# Shaping a minibinder against a bacterial NIPSNAP domain-containing protein

A surface rich in charged side chains poses an awkward chemical problem: water already suits it well, and a binder must make up for the water it displaces. This site on a bacterial NIPSNAP domain-containing protein mixed long, flexible lysines, arginines and glutamate with nonpolar patches and a proline- and glycine-containing loop.

Target sequence: MSSIRTTLFACAAGLALGAFTLTMNGSAAAEPQAEGIYELRTYTAAEGKLDALEARFKNHTMKLFEKHGMKNVIYWKPTNAETSKNTLIYVLWHKSEDAAKASFAAFRKDPDWVAAKSESEKDGSLTIPGGVVSVYMKATDWSPKLR

Starting minibinder, 94 residues: GEEEEAKAIVKALLEKLRKGVDLDYAIMNEIGPAAPQHRRRAKLVLKEIKKEAEESGGKEKEELKELQKELIKYVKEYGMDKNEELREYVKELE

In silico complex, binder last:
């Protein structure tokens, strides 16, 4: 593949001429994935179930999210004494809202997820009713990048 | 108990429906996959929806009927009605 020579001369002979730049250059080093959409998820655990909920995330859910095209961004908990007892908050990244819906549809049918949720909930739900809240978000154009 | 939990789930799902949240997403969070305890939860929630629909009127009754239809759709789509008890109950509602 003489692409190096083509790239060097592509500036001279065609659409990629622009010096240059042509080229695929637009410095595709940036992370295009950061341009999708974020999803903030807040879980309120049932009484006494936060540790089990966290264990399910650590041992099963995070890997299954990645398997189905959902990127884990951050997992965190409130520091307030009352809410830290039952609250887990995390951010996912998706290519779009429609991609998120498709990813969750596939995720909830995954036998590994079915087994994990089924086993963890043998003695009741790990979350209170209505305890899973989700909001899709885009960064403002003036926001610093997530670290 | 289970009756209070089912009532709380119906309330949560109605709130999501009123906010325009995608109901299949909300139902997945509240009900879960096709496992025995989740099939039982689905049946109890369907029973509560029916009860509340019979006791209501106007817009709330229509919302509860929409929720019932979407939960039945979920039960069928995710294979929860392969359990005979839940399948027969769903038939009674249809």
């Amino acid at each position: 593949m003489s692409s190096i020579r083509t790239t060097l001369f592509a500036c001279a002979a065609g659409l990629a001429l622009g010096a240059f730049t042509l080229t695929m250059n637009g410095s595709a080093a940036a992370e295009p994935q950061a341009e999708g959409i974020y999803e903030l998820r807040t879980y309120t655990a049932a009484e006494g179930k936060l540790d089990a909920l966290e264990a399910r995330f650590k041992n099963h859910t995070m890997k299954l999210f990645e398997k189905h095209g959902m990127k884990n961004v951050i997992y965190w908990k409130p520091t307030n004494a009352e809410t830290s007892k039952n609250t887990l908050i995390y951010v996912l990244w998706h290519k779009s809202e429609d991609a998120a819906k498709a990813s969750f549809a596939a995720f909830r049918k995954d036998p590994d997820w079915v087994a994990a949720k089924s086993e963890s909930e043998k003695d009741g739900s790990l979350t209170i009713p209505g305890g899973v809240v989700s909001v899709y978000m885009k960064a403002t154009d003036w926001s610093p990048k997530l670290r | 108990g289970e009756e209070e939990e089912a009532k709380a789930i119906v309330k949560a799902l109605l709130e999501k429906l009123r906010k325009g949240v995608d109901l299949d997403y909300a139902i997945m969070n509240e009900i879960g996959p096709a496992a025995p305890q989740h099939r039982r939860r689905a049946k109890l929630v369907l029973k509560e929806i029916k009860k509340e629909a019979e006791e209501s009127g106007g817009k709330e009754k229509e919302e509860l009927k929409e929720l019932q239809k979407e939960l039945i759709k979920y039960v069928k789509e995710y294979g929860m009605d392969k359990n005979e008890e839940l399948r027969e109950y769903v038939k009674e509602l249809e």

The structures and binding effects described here were all computed, and only experiments could confirm them. Each mutant was built from, and compared with, the best design so far, called the reference.

At the start, binder A8, I9, K16, N29 and E30 met the target stretch from P129 to V132. Binder P33, Q37, H38 and R41 lay along target V114 to E121, while binder D22, Y25, M28 and Y78 faced target K101 to K109. Y25 also reached the target's own R41.

## 1. K16N+M28R

In this model, K16N+M28R appeared to leave the binder far worse at binding the target. K16, in the binder's first helix, had hydrogen-bonded to the backbone of target V132, and M28, in its second, had rested against target R108. The mutant could not be placed reliably. Asparagine may have been too short, or arginine may have repelled R108, but the two effects could not be separated.

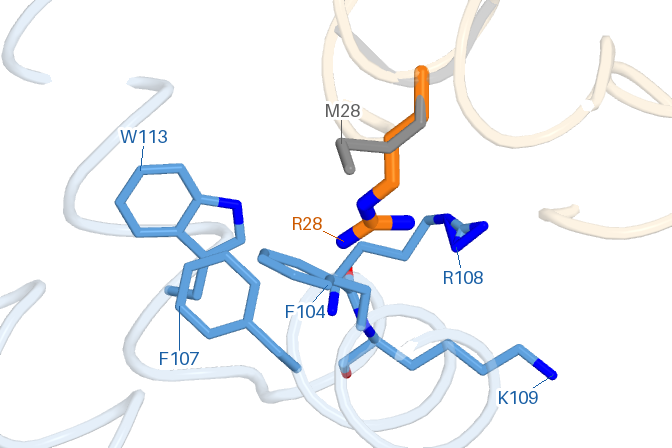
M28R overlaid on the earlier pose, with the old side chain gray, the new one orange, and target F104, F107, R108, K109 and W113 blue. Dashes in these pictures mark polar contacts in a single prediction; the text counts only contacts that most of the models share.

## 2. E30M+H38T

Under E30M+H38T, predicted affinity went down sharply. E30, in the binder's second helix, had touched target P129 and hydrogen-bonded to the G130 backbone. H38, in the third, had lain against target K117 and bonded to E121. No dependable complex emerged. Methionine is a poor hydrogen-bond partner and threonine has little reach, so both patches may have suffered.

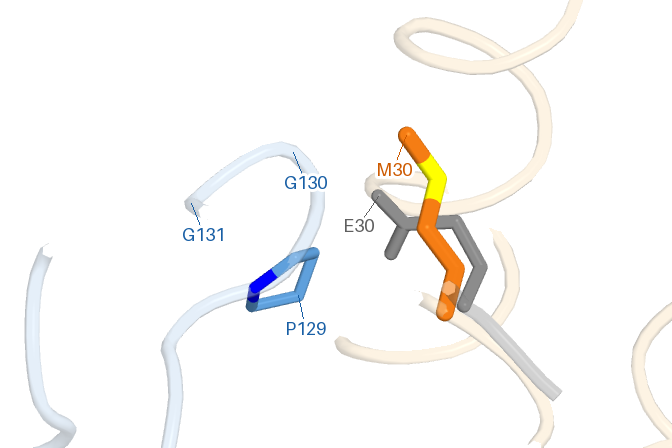
E30M overlaid on the earlier pose beside target P129, G130 and G131.

## 3. P33G+Q37N

For P33G+Q37N, modelled binding deteriorated greatly. Binder loop residue P33 had sat against target V114 and K117, whereas glycine made no lasting contact. In the third helix, Q37N moved a hydrogen bond from the backbone of target S118 to that of E121. New contacts from binder H38 to target S118 and from binder Y78 to the target R108 backbone did not compensate. Losing proline's nonpolar ring and rigidity was one plausible cause.

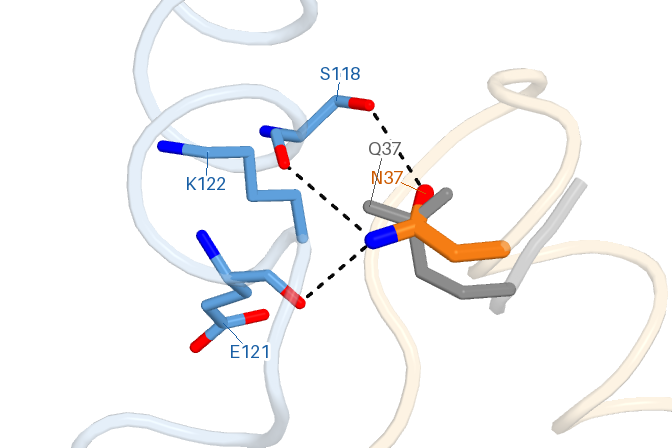
Q37N with target S118, E121 and K122.

## 4. P33G+E77M

Compared with the reference, P33G+E77M was predicted to bind far worse. It again removed the ring that met target V114 and K117, while E77, in the binder's fourth helix, had only grazed target K109. The mutant's placement was uncertain. Suspicion fell on the recurring P33G, although it was never tested alone.

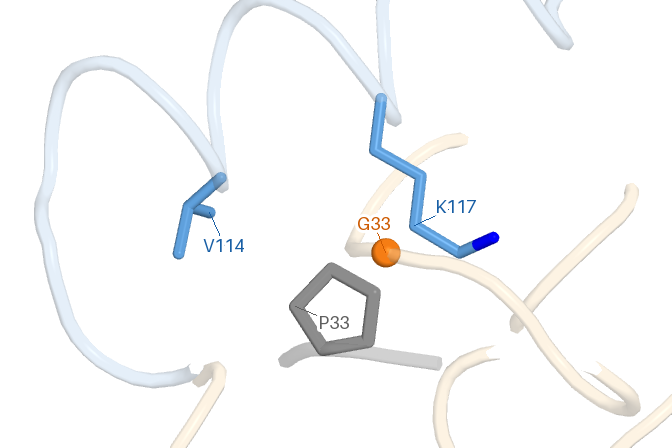
P33G with target V114 and K117.

## 5. D22T+A35E

The model suggested that D22T+A35E left a much weaker binder. Both positions lay in binder loops: D22 had formed a salt bridge with target K101, and A35 had brushed target S118. Threonine removed the charge needed for that bridge, and glutamate may have been hard to accommodate in alanine's place. Without a trustworthy structure of the complex, both explanations remained conjecture.

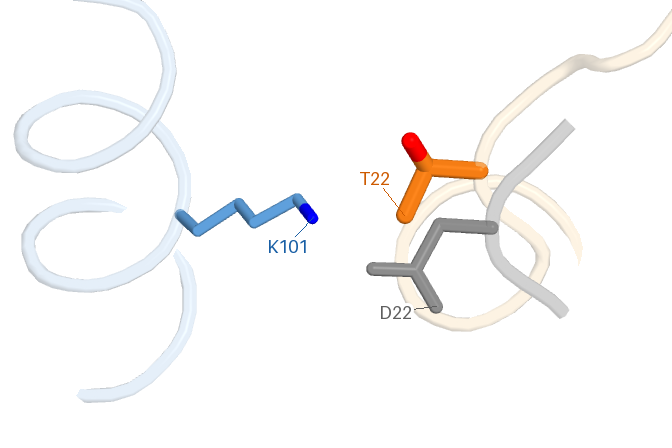
D22T with target K101.

## 6. E30N+Y78Q

With E30N+Y78Q, computed affinity fell steeply. Binder E30 had held the target loop at P129 and G130. Y78, in the fourth helix, had lain against target R108 and K109 and hydrogen-bonded to R108. The mutant found no convincing orientation. Both new amides could form hydrogen bonds, but perhaps could not substitute for glutamate's reach or tyrosine's broad face.

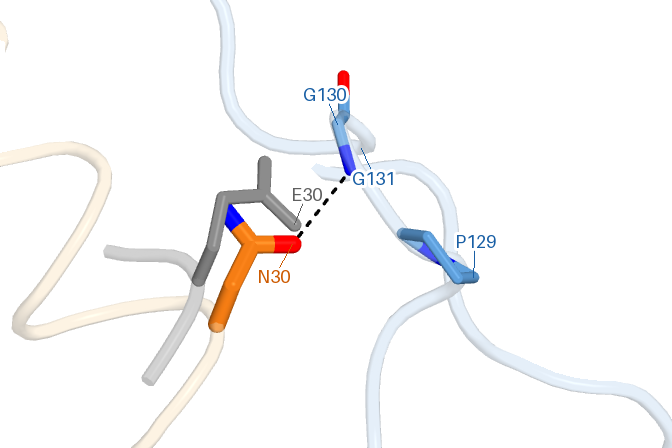
E30N with target P129, G130 and G131.

## 7. E30M

For E30M alone, predicted binding deteriorated severely. Methionine touched target G130, but glutamate's hydrogen bond to that backbone and its contact with target P129 were gone. This single replacement showed that binder position 30 mattered in the model. A carboxylate is a good partner for an exposed backbone NH, and nonpolar contact apparently made a poor substitute.

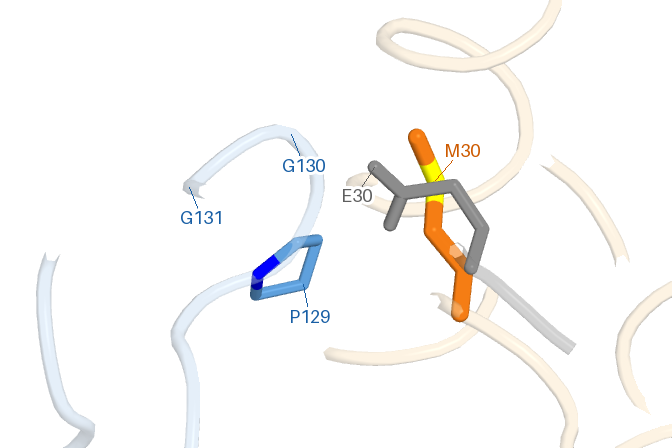
E30M with target P129, G130 and G131.

## 8. H38Y

Set against the reference, H38Y was judged better in predicted binding. Like histidine, tyrosine lay against target K117 and hydrogen-bonded to E121, but it also touched S118 and bonded to the K117 backbone. Its larger ring and hydroxyl probably fitted this helical surface more fully.

Elsewhere, binder Y74 and the G32 backbone gained hydrogen bonds to target R108. Binder R41 traded its salt bridge with target E121 for a hydrogen bond to S125, and binder Q37 lost its bond to the target S118 backbone. H38Y was carried forward in the new reference.

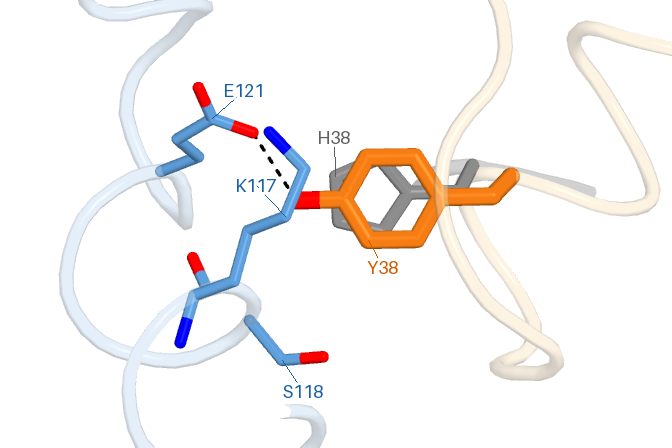
H38Y with target K117, S118 and E121.

## 9. P33V+A35I

In this model, P33V+A35I appeared to make binding much worse. Binder P33 had by now been touching target R108, V114 and K117, and valine kept only the last two. Isoleucine settled against target S118, but the hydrogen bonds from binder Y38 to the target K117 backbone and from binder R41 to target S125 disappeared. The two branched side chains may have distorted the loop and the helix following it.

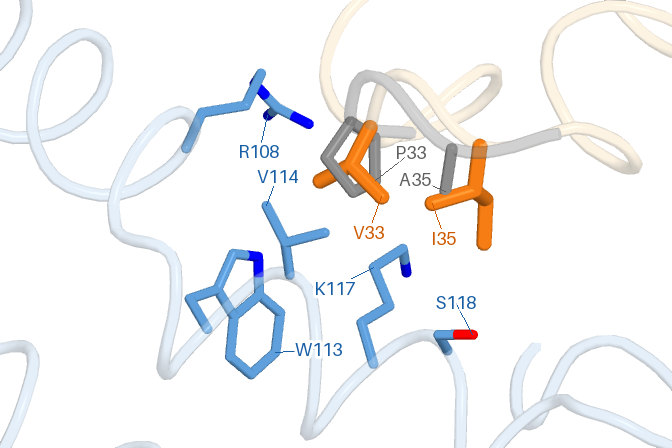
P33V+A35I with target R108, W113, V114, K117 and S118.

## 10. E5D+K16E

Under E5D+K16E, expected affinity dropped a long way. In the binder's first helix, E5 had skimmed target S125, whereas D5 touched P129. K16E abolished the bond to the target V132 backbone, plausibly because glutamate cannot donate a hydrogen bond to a carbonyl as lysine can.

The binder also shifted. Its Y25 and Y78 gained contacts with target R41 and R108, respectively, but its D22, M28 and G32 lost their respective links to target K101, F104 and R108.

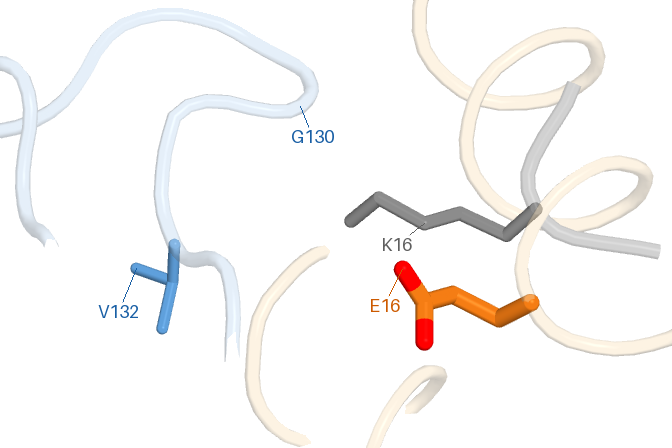
K16E with target G130 and V132.

## 11. P33F+Y38F

For P33F+Y38F, computed binding deteriorated drastically, and the binder's position could not be established. Phenylalanine at binder position 38 lacked the hydroxyl for bonding to target E121 and the K117 backbone. At position 33, it put a bulky ring where compact proline had met target R108, V114 and K117. Either change could have been responsible.

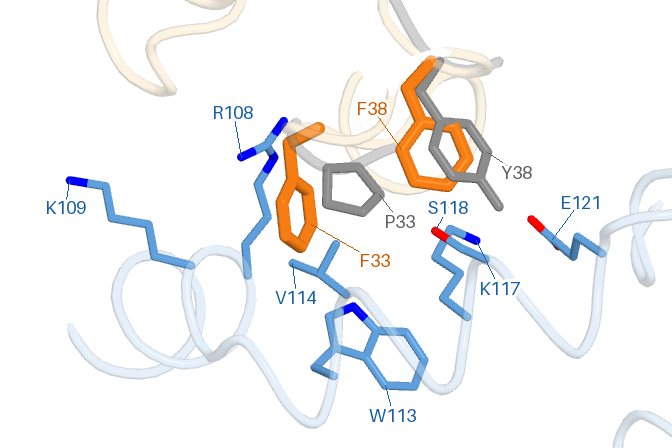
P33F+Y38F overlaid on the earlier pose near target R108, V114, K117, S118 and E121.

## 12. A34P+Y78N

The modelled binding of A34P+Y78N was judged far worse than that of the reference. Binder loop residue A34 had scarcely met target V114, while Y78 had covered target A105, R108 and K109. No reliable arrangement was found. Asparagine probably offered too little surface, though a second consecutive proline may also have strained the loop.

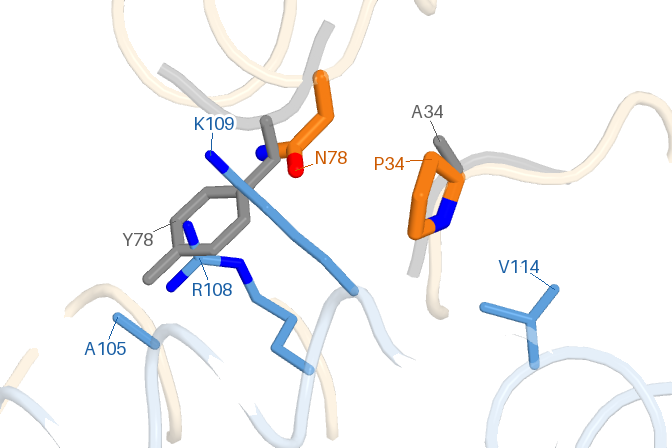
A34P+Y78N with target A105, R108, K109 and V114.

## 13. V21I

V21I appeared, in the calculation, to leave the binder worse at binding. Neither valine nor isoleucine at this binder loop position made a persistent contact with the target, so the contacts did not explain the loss.

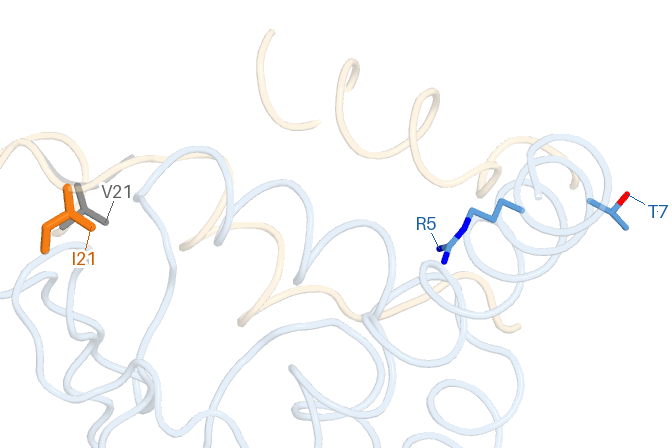
V21I with target R5 and T7.

## 14. R41Y

Under the binder replacement R41Y, predicted affinity went down markedly. This third-helix arginine had hydrogen-bonded to target S125, whereas tyrosine found no stable partner. Binder G32 and Y74 lost their bonds to target R108, and binder Q37 lost one to the target E121 backbone, although binder Y78 gained one to R108. The long, flexible arginine may have helped to seat the wider interface.

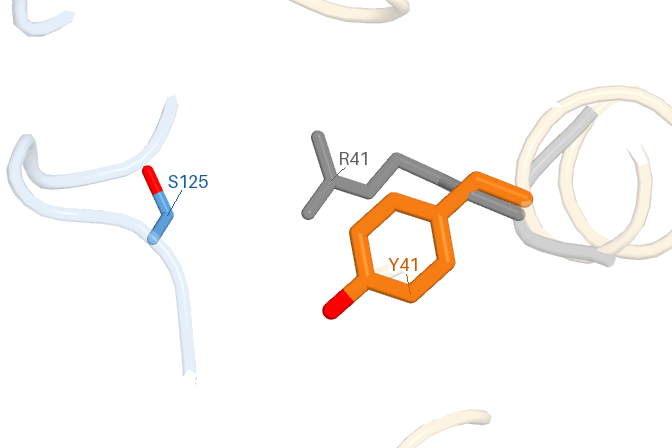
Binder R41Y with target S125.

## 15. E15K+Y25D

For E15K+Y25D, binding was predicted to improve. Y25, in the binder's second helix, had rested on target F104, while aspartate instead formed salt bridges with target R41 and R108. Position 15, in the first helix, had no regular target contact before or after.

The binder shifted, and its D22 switched salt-bridge partners from target K101 to R108. Binder M28 left target F104 and met K117, binder Y78 bonded to target R108, and binder I9 left target P129. Pairing acids with the two arginines was the likeliest explanation, but a contribution from E15K could not be excluded. Both replacements joined H38Y in the reference.

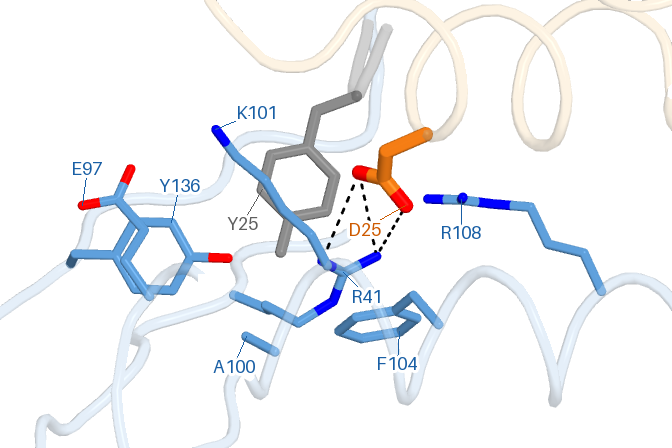
Y25D with target R41, E97, A100, K101, F104, R108 and Y136.

## 16. E30M+Y78F

Against the updated reference, E30M+Y78F was judged worse in computed binding. Binder M30 touched target P129 and G130, binder F78 covered target A105, R108 and K109, and binder A12 gained contact with P129. However, the replaced side chains' hydrogen bonds to the target G130 backbone and R108 were lost. The added nonpolar contact apparently did not repay that loss.

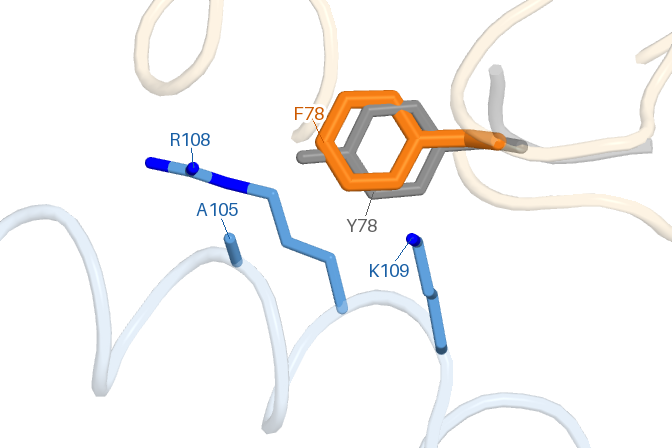
Y78F with target A105, R108 and K109.

## 17. D22W+D24Y

In this model, D22W+D24Y appeared to weaken binding. Binder D22 gave up its salt bridge with target R108, and tryptophan leaned on K101 instead. In the second helix, D24 had just brushed target R108, while tyrosine made no sustained contact. Binder I9 and R41 regained contacts with target P129 and S125, but binder M28 left target K117 and binder Y78 lost its bond to R108. Removing two acids near a basic patch probably cost more than the rings supplied.

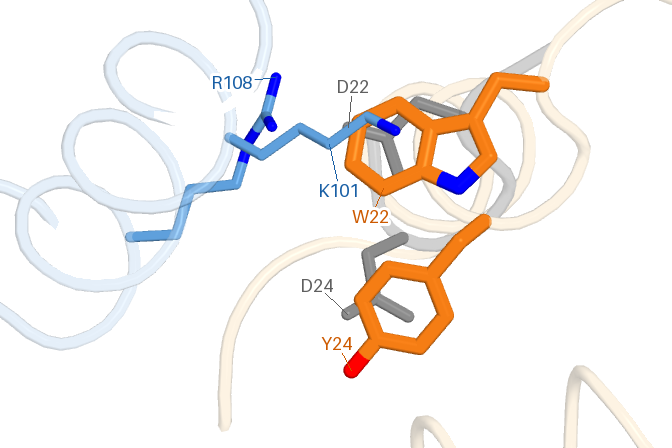
D22W+D24Y with target K101 and R108.

## The final design and what the target favored

The best design carried E15K+Y25D+H38Y. It was predicted to bind far better than the starting design, with a confidently modelled interface.

Final sequence: GEEEEAKAIVKALLKKLRKGVDLDDAIMNEIGPAAPQYRRRAKLVLKEIKKEAEESGGKEKEELKELQKELIKYVKEYGMDKNEELREYVKELE

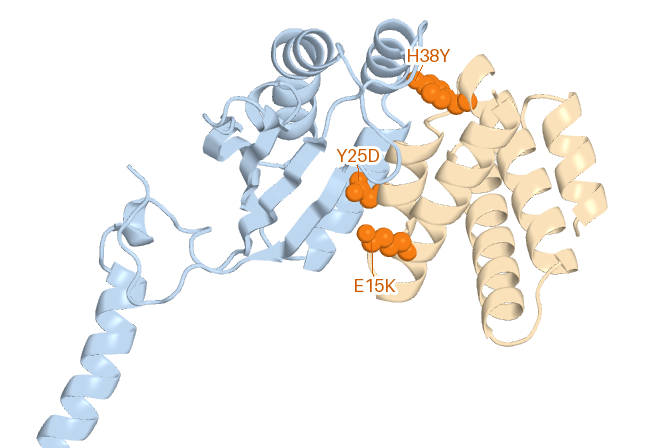
The final complex, with the target pale blue, the binder pale orange, and the side chains changed by E15K+Y25D+H38Y as orange spheres.

At the target's basic patch, the predictions favored acids at binder positions 22 and 25, with both pairing with target R108 and D25 also reaching target R41. Binder M28 and Y78 supplied surface against R108, and Y78 added a hydrogen bond. Along target V114 to E121, the favored binder residues were a compact proline at 33 and a tyrosine at 38, accompanied by Q37. From target P129 to V132, the predictions favored partners for the backbone, namely a lysine donor at binder position 16 and a glutamate acceptor at 30, with binder A8 and N29 adding surface contact.

The predictions argued most directly against the binder replacements E30M, R41Y and V21I, each tested alone. Paired replacements also cautioned against replacing P33, removing the charge of D22, changing K16 or trimming Y78. Overall, they favored side chains that matched the target's charges and backbone groups, and disfavored giving up those polar links for extra nonpolar bulk.